The target was the E3 ubiquitin-protein ligase RNF180 from lice (Phthiraptera), possibly a single domain of the protein, and the binder was a 122-residue nanobody.

Target sequence: MQVHSVKCRKCRFLLFLHPENTLNNAHAISISQQNINNVLCSTVQEDNLWFLQESNLPSWISDLVDKANWTKGKVHCPNCQSRLGSFDFISGNKCQCGNNLLPPVHIVKCKVDCHVKN

Starting nanobody: QVQLQESGGGLVQAGGSLRLSCAASGTIFDILRMGWYRQAPGKERELVAGIRSDGKTNYADSVKGRFTISRDNAKNTVYLQMNSLKPEDTAVYYCAVLARLYSGGGGSKIYWGQGTQVTVSS

Folding the sequences together gives this model.
């Protein structure tokens, strides 16, 4: 089972097509490559969030980051402006396991809907 | 840890030039963006110029055409050539480096230099 697309829960705007190329867990592992043997930790962060690496941002997020001069800010849906997540390049937040810096951009899972393709 | 060594600041007359440099060293896996911010007394820190690892640059409107950012990836060093300096360019200039420290670790953050004073006399 593979996630094909991710849409804003409020307005259904397409946010990510082929999210395996963009969305990661807290340890920067693609959501398509996760399995039980690859889960390094189980935290509230892993349960509630998807992360993005700064090198692989879609243009609508990279524009937000550029406008904030790569400091910190909120990620809003480009169509309806609902809050989807945030970014923070300053704080250096770590995974609750203590081993790694979290990727600097995240999306809250409950703010989006996934479409699965077989 | 990341160590940032800034140099090149000082006092200069209006119309003059300075070149700032900032070398990054320490435990660094990848440097994604380097840049310069400045802060004048009583003002907020503002972006001056940034350069990505792919060479893409951006500048504050107030410095476009006068300042040029460049980087030497082999030395992990960023430069800011500041020409046609004006008294309003007077500020503390901070090197900023967006870096990942570990190959297996998730994300990146900005590391800041200590700052170097640039003073432009009228």
């Amino acid at each position: 089972m593979q996630v094909h697309s991710v849409k804003c829960r409020k307005c259904r705007f397409l946010l990510f097509l082929h999210p395996e190329n963009t969305l990661n867990n807290a340890h920067a592992i693609s959501i398509s490559q996760q399995n039980i043997n690859n889960v390094l930790c189980s935290t509230v962060q892993e349960d509630n969030l998807w992360f993005l690496q700064e090198s692989n941002l879609p243009s609508w997020i990279s524009d937000l980051v550029d406008k904030a001069n790569w400091t910190k800010g909120k990620v809003h849906c480009p169509n309806c402006q609902s809050r989807l997540g945030s970014f923070d390049f300053i704080s250096g937040n770590k995974c609750q396991c203590g081993n790694n810096l979290l990727p600097p951009v995240h999306i809250v899972k409950c703010k989006v809907d996934c479409h699965v393709k077989n | 840890q990341v160590q940032l060594q800034e140099s090149g600041g000082g006092l200069v007359q209006a119309g003059g030039s300075l070149r700032l440099s900032c070398a990054a060293s320490g435990t660094i896996f990848d440097i994604l963006r380097m840049g310069w911010y400045r802060q004048a007394p009583g003002k907020e820190r503002e972006l001056v110029a940034g350069i990505r690892s792919d060479g893409k640059t951006n500048y504050a409107d107030s410095v476009k055409g006068r300042f040029t950012i460049s980087r030497d990836n082999a030395k992990n060093t960023v430069y800011l050539q500041m020409n046609s300096l004006k008294p309003e360019d007077t500020a503390v200039y901070y090197c900023a480096v967006l870096a990942r420290l570990y190959s297996g670790g998730g994300g990146s953050k900005i590391y800041w230099g200590q700052g170097t004073q640039v003073t432009v006399s009228s």

The site consisted almost entirely of loops and included the target's acidic Glu54, aromatic Trp70 and Phe89, and the stretch from Asn100 to Pro104. The nanobody met it mainly through CDR1 and CDR3, with framework residues Tyr37 and Leu47 against the target's Asn69. Numbering is sequential along each chain, not by an antibody scheme, and all changes were made in the binder. Every structure and binding effect was a computed estimate that only experiment could confirm.

## Step 1: positions 98 and 111

When p.Leu98Val and p.Tyr111Thr were introduced into CDR3, the predicted complex was about as tight as before. Valine still packed against the target's Trp70 and Phe89, and Tyr111 had only grazed its Leu101, which may explain the tolerance. Elsewhere, gains and losses of contact were mixed. The starting design was retained.

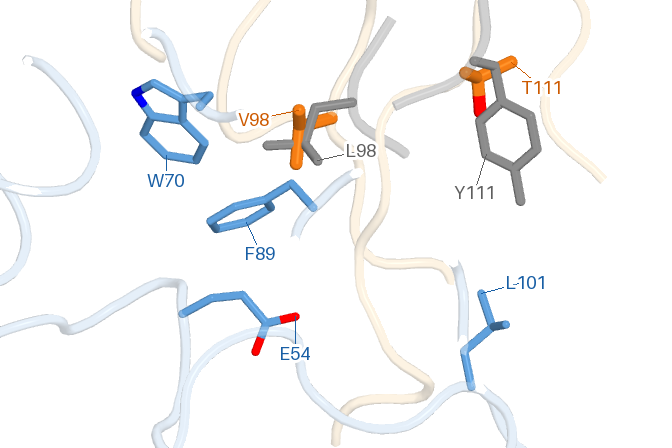
Changes p.Leu98Val and p.Tyr111Thr near target Trp70, Phe89 and Leu101, with old side chains gray, new ones orange and target residues blue. In every panel, a dashed line is a polar contact in that particular model; some don't hold up in repeat predictions, and the text doesn't count them.

## Step 2: positions 32 and 110

Here p.Leu32Ile in CDR1 and p.Ile110Lys in CDR3 sharply lowered predicted binding, leaving no reliable pose. Leu32 had rested on the target's Glu54, while Ile110 had packed against its Phe89 and shared a backbone hydrogen bond with it. A charge on that hydrophobic patch was a plausible liability.

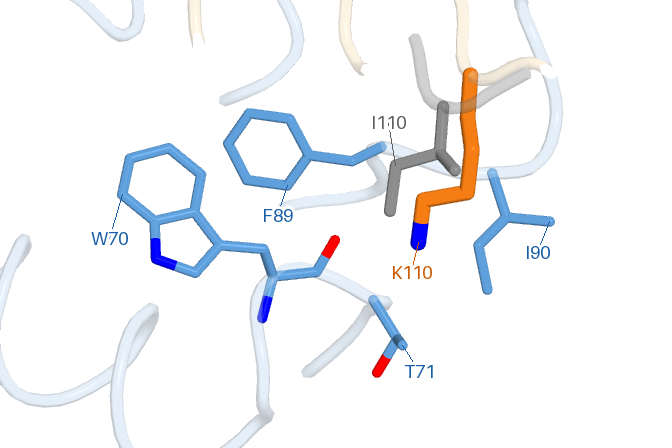
Change p.Ile110Lys, laid onto the earlier pose, near target Trp70, Phe89 and Ile90.

## Step 3: positions 33 and 106

Within the binder, p.Arg33Gln in CDR1 and p.Gly106Gln in CDR3 greatly decreased predicted affinity, and the placement became uncertain. Arg33 had lain against the target's Trp70, and Gly106 close to its His27, Ala28 and Gln53. Glutamine may have covered the tryptophan less well or crowded the loop.

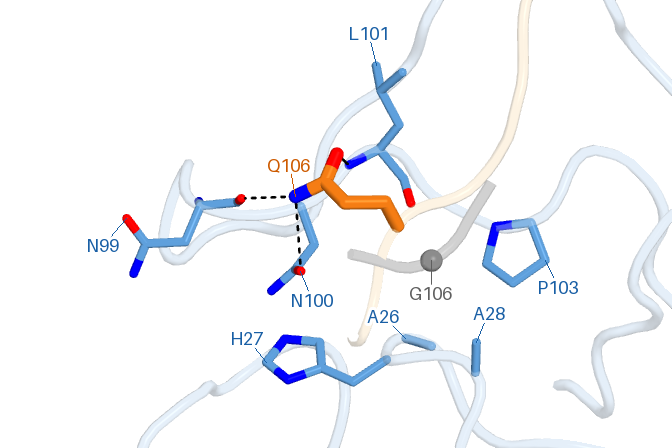
Change p.Gly106Gln near target His27, Ala28 and Leu101.

## Step 4: positions 33 and 103

With p.Arg33Tyr and p.Ser103Gly, the binder was expected to bind more tightly. Tyrosine kept the contact with the target's Trp70, plausibly offering the indole a better, aromatic partner, while position 103 in CDR3 made no stable contact either way. Binder Arg52 gained a salt bridge to target Asp66, although Gly107 lost its backbone bond to target Leu101. Both changes were carried forward.

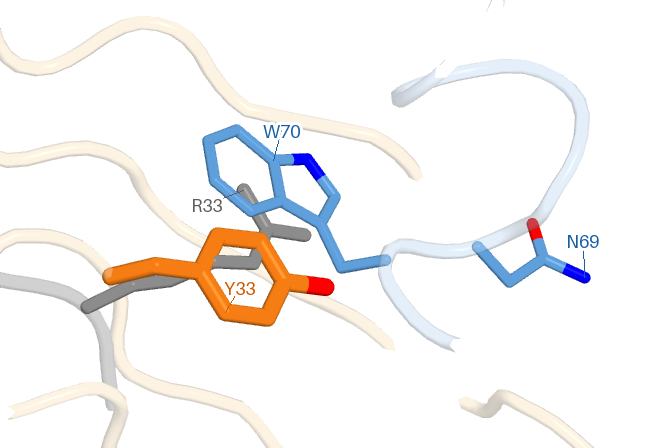
Change p.Arg33Tyr beside target Asn69 and Trp70.

## Step 5: positions 105 and 108

Following p.Gly105Thr and p.Ser108Thr in CDR3, the binder was predicted to bind far more weakly and could not be placed with confidence. Gly105 had skimmed the target's His27, Ala28 and Asn100, and Ser108 had hydrogen-bonded to its Glu54. Threonine retains a hydroxyl, but its branching may have restricted the loop.

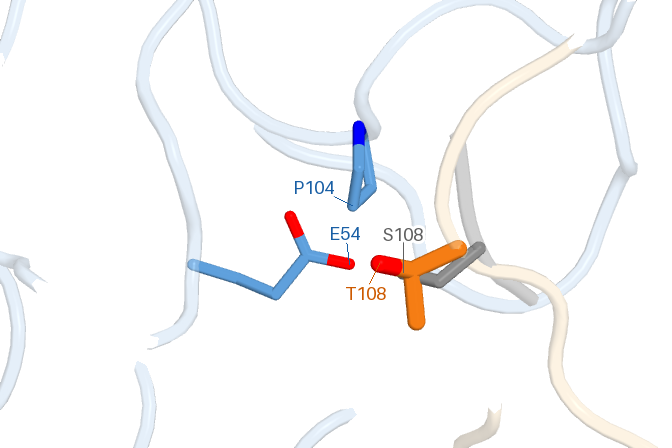
Change p.Ser108Thr, laid onto the earlier pose, near target Glu54 and Pro104.

## Step 6: positions 104 and 105

When p.Gly104Thr and p.Gly105Thr were introduced, the modelled complex was much weaker and its arrangement unresolved. Both glycines had only brushed the target, around Asn100. Glycine permits backbone angles that threonine disfavors, so their value may have lain in shaping CDR3.

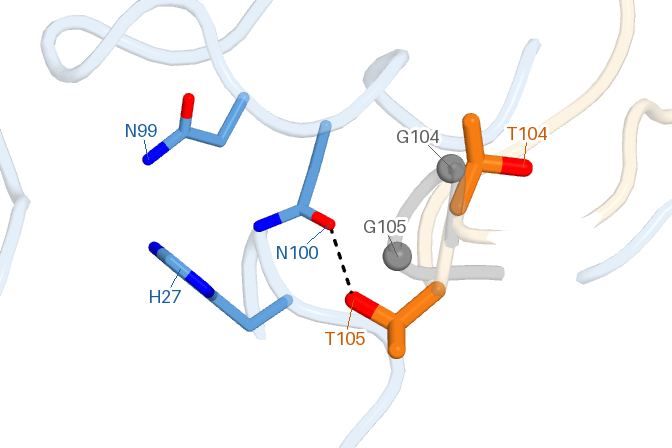
Changes p.Gly104Thr and p.Gly105Thr near target His27, Asn99 and Asn100.

## Step 7: positions 52 and 110

Here p.Arg52Ser in CDR2 and p.Ile110Leu lowered predicted binding steeply, with no dependable pose. Arg52 had bridged to the target's Asp66 and packed on its Trp70, and serine was probably too short for either role. Leucine might also have fitted differently where Ile110 had met target Trp70, Phe89 and Ile90.

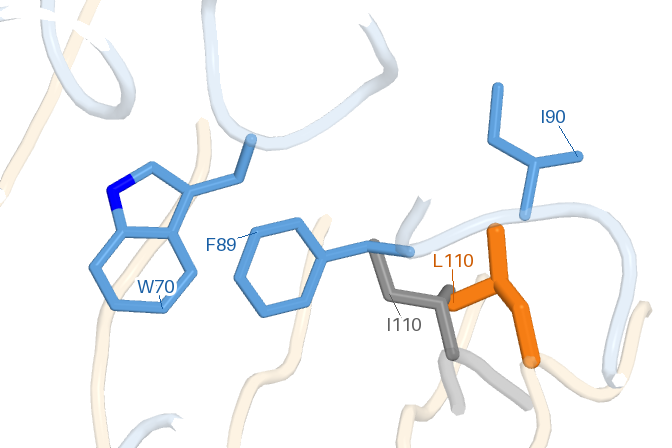
Change p.Ile110Leu beside target Trp70, Phe89 and Ile90.

## Step 8: positions 32 and 102

Within the binder, p.Leu32Phe and p.Tyr102Arg greatly increased predicted affinity. Leucine had touched the target's Glu54 and Ser55, whereas the larger phenylalanine also reached Trp70. Position 102 in CDR3 held no lasting contact before or after, so the ring was the likelier, though unproven, cause. Binder Leu98 now packed on target Glu54 and Gly106 hydrogen-bonded to target Gln53, although binder Asp30 came near the like-charged Glu54. This became the best design so far.

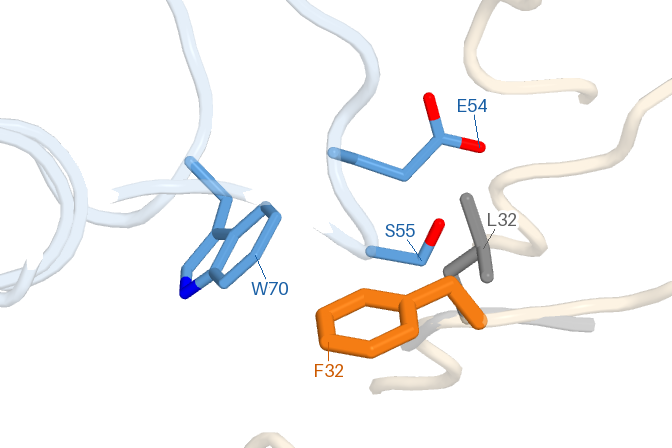
Change p.Leu32Phe beside target Glu54, Ser55 and Trp70.

## Step 9: positions 100 and 107

With p.Arg100Met and p.Gly107Leu in CDR3, the binder was expected to bind much less tightly, and no convincing complex emerged. Both original residues had touched the target only lightly, Arg100 at Gln53 and Glu54, and Gly107 from Leu101 to Pro103. Lost positive charge near the glutamate or added bulk in the loop could have been responsible.

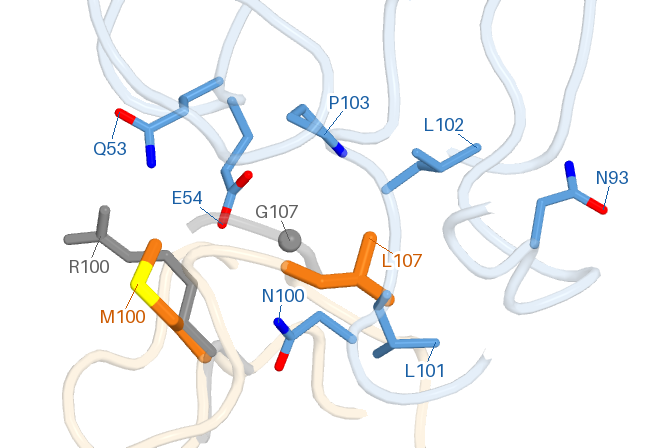
Changes p.Arg100Met and p.Gly107Leu, laid onto the earlier pose, near target Gln53, Glu54 and Leu101.

## Step 10: positions 33 and 106

Following p.Tyr33Phe and p.Gly106Phe, predicted binding was weaker. Phe33 still packed against the target's Trp70, while Phe106 exchanged glycine's backbone bond to target Gln53 for packing on His27 and Ala28. Binder Phe32 lost Trp70 and Leu98 lost Glu54, suggesting that the new packing came at the expense of the central fit.

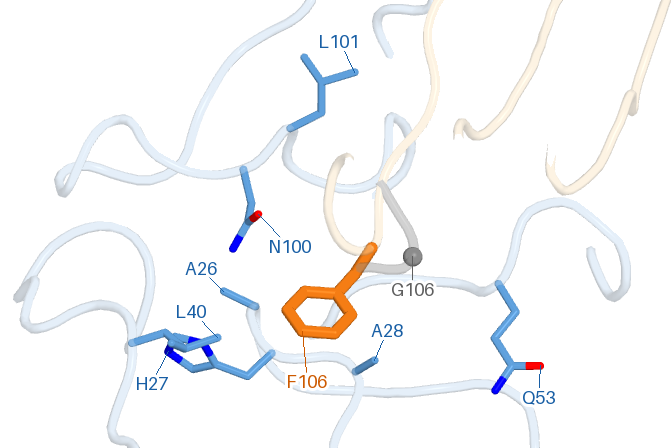
Change p.Gly106Phe near target His27, Ala28 and Gln53.

## Step 11: positions 98 and 110

When p.Leu98Trp and p.Ile110Pro were introduced, the predicted complex was far weaker and lacked a trustworthy pose. Tryptophan may have overfilled the space that Leu98 occupied among target Glu54, Trp70 and Phe89. Proline, having no amide hydrogen, could also have disrupted the backbone pairing with Phe89.

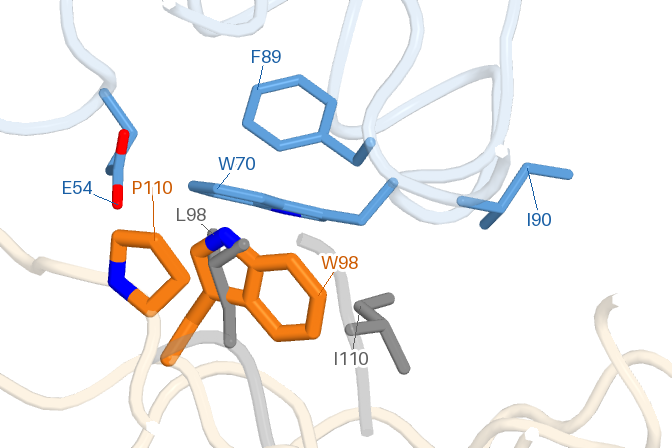
Changes p.Leu98Trp and p.Ile110Pro among target Glu54, Trp70, Phe89 and Ile90.

## Step 12: positions 32 and 33

Here p.Phe32Leu and p.Tyr33Arg markedly lowered predicted binding. These reversions left Leu32 touching only the target's Glu54, without Ser55 or Trp70, although Arg33 still lay against the tryptophan. Arg102 and Gly103 remained, so they could not sustain the gains without the aromatic CDR1 pair.

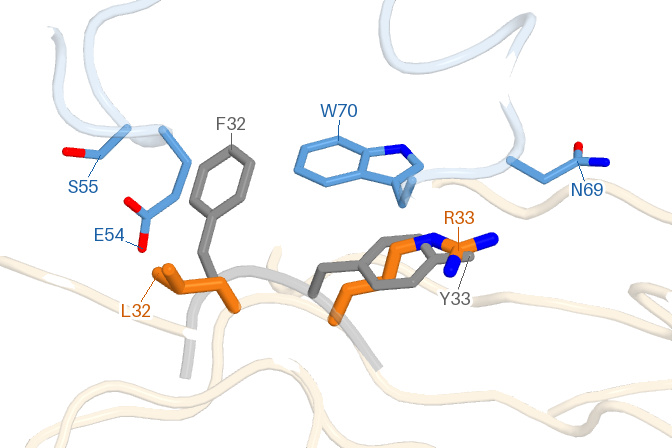
Changes p.Phe32Leu and p.Tyr33Arg near target Glu54, Ser55 and Trp70.

## Step 13: positions 33 and 108

Within the binder, p.Tyr33Leu and p.Ser108Gly decreased predicted affinity. Leucine maintained packing on the target's Trp70, but binder Arg52 lost it, and glycine lacked the hydroxyl that had bonded to target Glu54. New backbone bonds from binder Gly104 and Gly107 to target Leu101 apparently did not compensate.

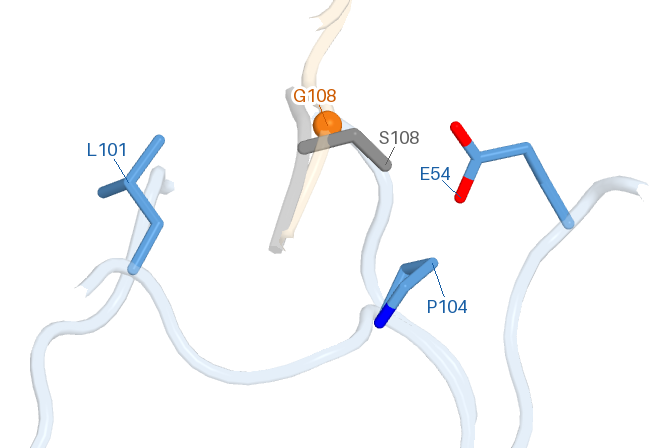
Change p.Ser108Gly near target Glu54, Leu101 and Pro104.

## Step 14: positions 108 and 111

With p.Ser108Gly and p.Tyr111Leu, the binder was expected to bind far less tightly. The hydrogen bond to target Glu54 again disappeared, as did Tyr111's faint contact with target Leu101. Two losses with Gly108 suggested that the serine mattered, but the contacts did not explain why this one was larger.

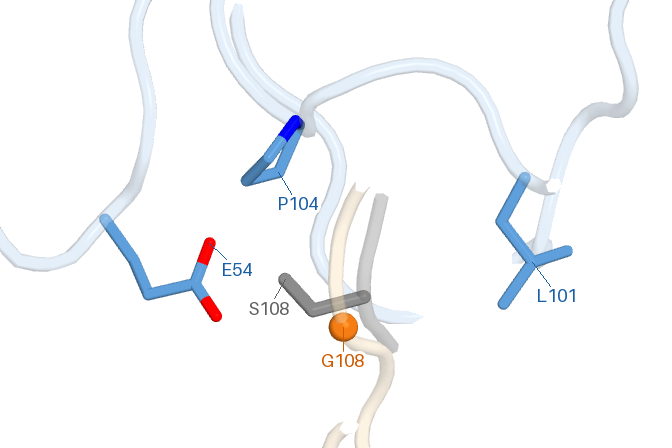
Change p.Ser108Gly with target Glu54, Leu101 and Pro104.

## Step 15: positions 104 and 110

Following p.Gly104Leu and p.Ile110Ser, the binder was predicted to bind more weakly. Leu104 packed on the target's Asn100 and Leu101, which glycine had merely grazed. Ser110 preserved the backbone bond to target Phe89 but lost the packing on Phe89 and Ile90, suggesting that the hydrophobic side chain contributed in its own right.

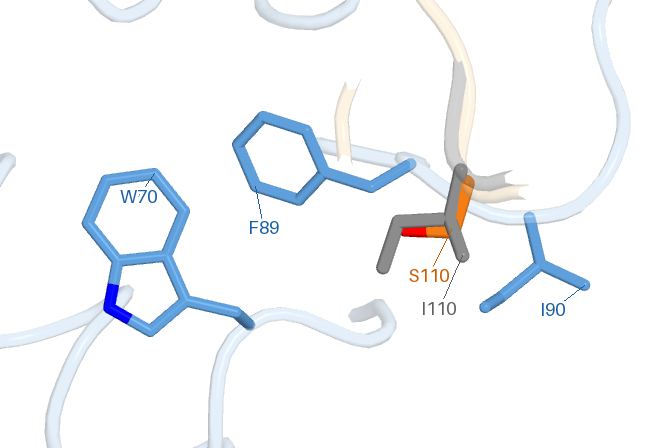
Change p.Ile110Ser beside target Trp70, Phe89 and Ile90.

## Step 16: positions 98 and 104

When p.Leu98Asp and p.Gly104Asp were introduced, the modelled complex was much weaker, with no well-defined orientation. Aspartate replaced a leucine seated against the target's Trp70, Phe89 and Glu54, probably incurring both desolvation and charge repulsion. The second aspartate added charge where glycine had skirted target Asn100 and Leu101.

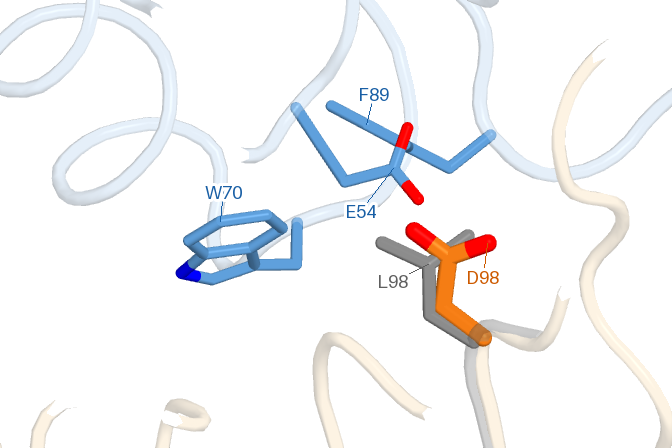
Change p.Leu98Asp, laid onto the earlier pose, among target Glu54, Trp70 and Phe89.

## Step 17: positions 32 and 103

Here p.Phe32Leu and p.Gly103Ser strongly lowered predicted binding. Leu32 kept the target's Glu54 and Ser55 but no longer reached Trp70, while either residue at 103 only brushed target Asn100. The contacts of binder Leu98 with Glu54 and Gly106 with Gln53 also vanished. As in step 12, the loss pointed toward Phe32.

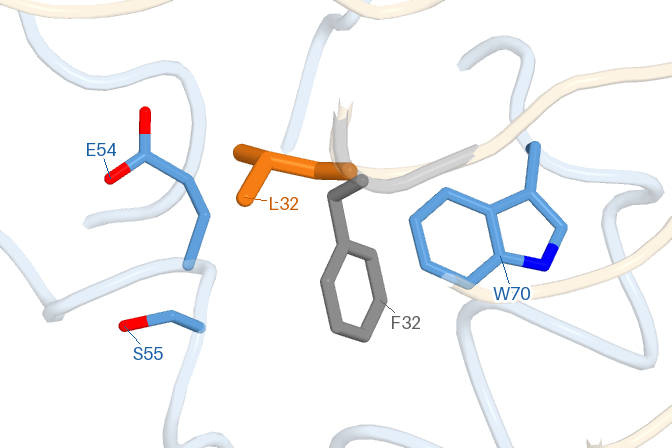
Change p.Phe32Leu beside target Glu54, Ser55 and Trp70.

## Step 18: positions 98 and 104

Within the binder, p.Leu98Val and p.Gly104Phe decreased predicted affinity. The shorter valine retained target Trp70 and Phe89 but lost Glu54, a contact that leucine had not yet made in step 1. Phe104 gained packing and a backbone bond with target Leu101, and binder Arg100 a salt bridge with Glu54, without offsetting the cost.

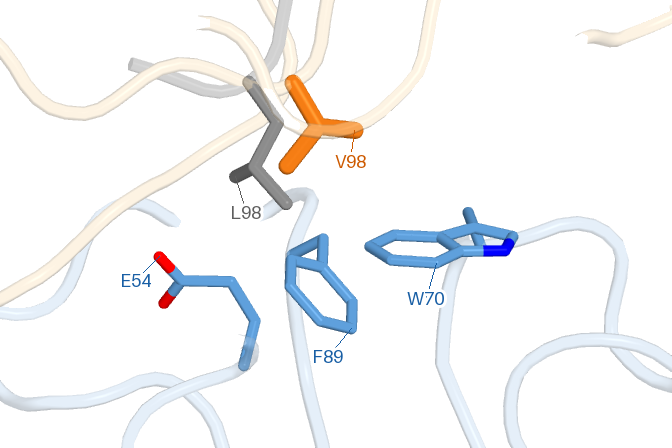
Change p.Leu98Val among target Glu54, Trp70 and Phe89.

## Step 19: positions 33 and 98

With p.Tyr33Asn and p.Leu98Ile, the binder was expected to bind much less tightly. The small, polar asparagine scarcely reached the target's Trp70, and binder Arg52 also lost its packing there. Isoleucine, like valine, held Trp70 and Phe89 but missed Glu54. Reduced coverage of the tryptophan was a plausible cause.

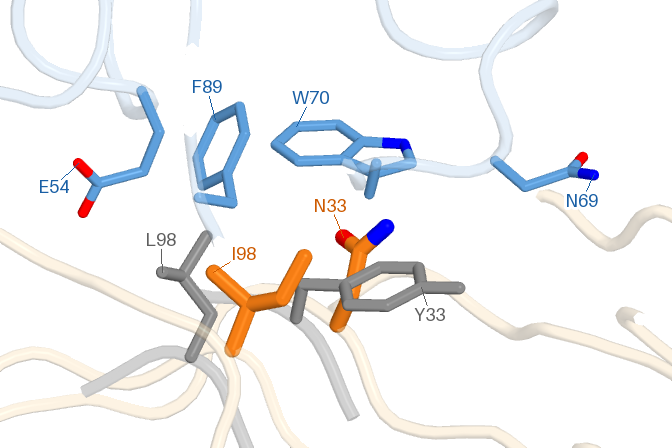
Changes p.Tyr33Asn and p.Leu98Ile near target Glu54, Trp70 and Phe89.

## The resulting design

The best design overall came from step 8 and carried p.Leu32Phe, p.Arg33Tyr, p.Tyr102Arg and p.Ser103Gly. Its interface was confidently modelled, and its predicted binding far exceeded that of the starting nanobody.

Final sequence: QVQLQESGGGLVQAGGSLRLSCAASGTIFDIFYMGWYRQAPGKERELVAGIRSDGKTNYADSVKGRFTISRDNAKNTVYLQMNSLKPEDTAVYYCAVLARLRGGGGGSKIYWGQGTQVTVSS

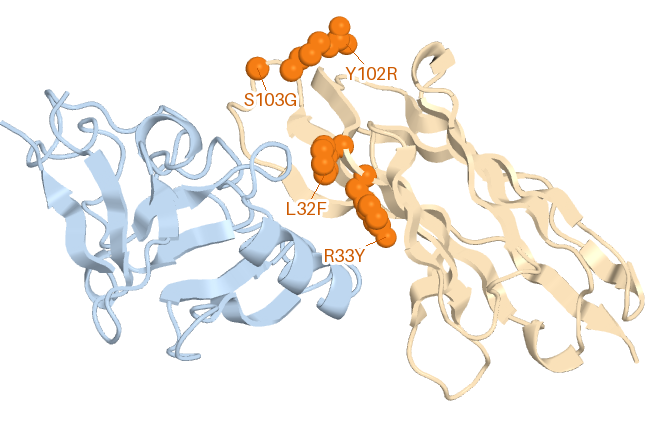
The whole complex, with the target pale blue, the binder pale orange and side chains differing from the start as orange spheres.

## Preferences of the site

Because changes came in pairs, individual preferences remained inferences. The predictions favored surrounding the target's Trp70 with aromatic residues at binder positions 32 and 33, supported by Arg52 and a medium-sized aliphatic side chain at 98, preferably leucine. They also favored Ile110, which combined backbone pairing to target Phe89 with hydrophobic packing, and the Ser108 hydroxyl facing target Glu54. Binder Lys56 bridging to target Asp66, Lys109 packing on target Gly92 and Leu101, and the framework contacts with Asn69 completed the interface, but were never varied.

The predictions disfavored charge at 98 or 110, tryptophan at 98, proline at 110, polar amides at 33 and a return to leucine at 32. They also favored keeping glycine from 104 to 107, since every design with a side chain there was predicted to bind more weakly, even when it made new contacts.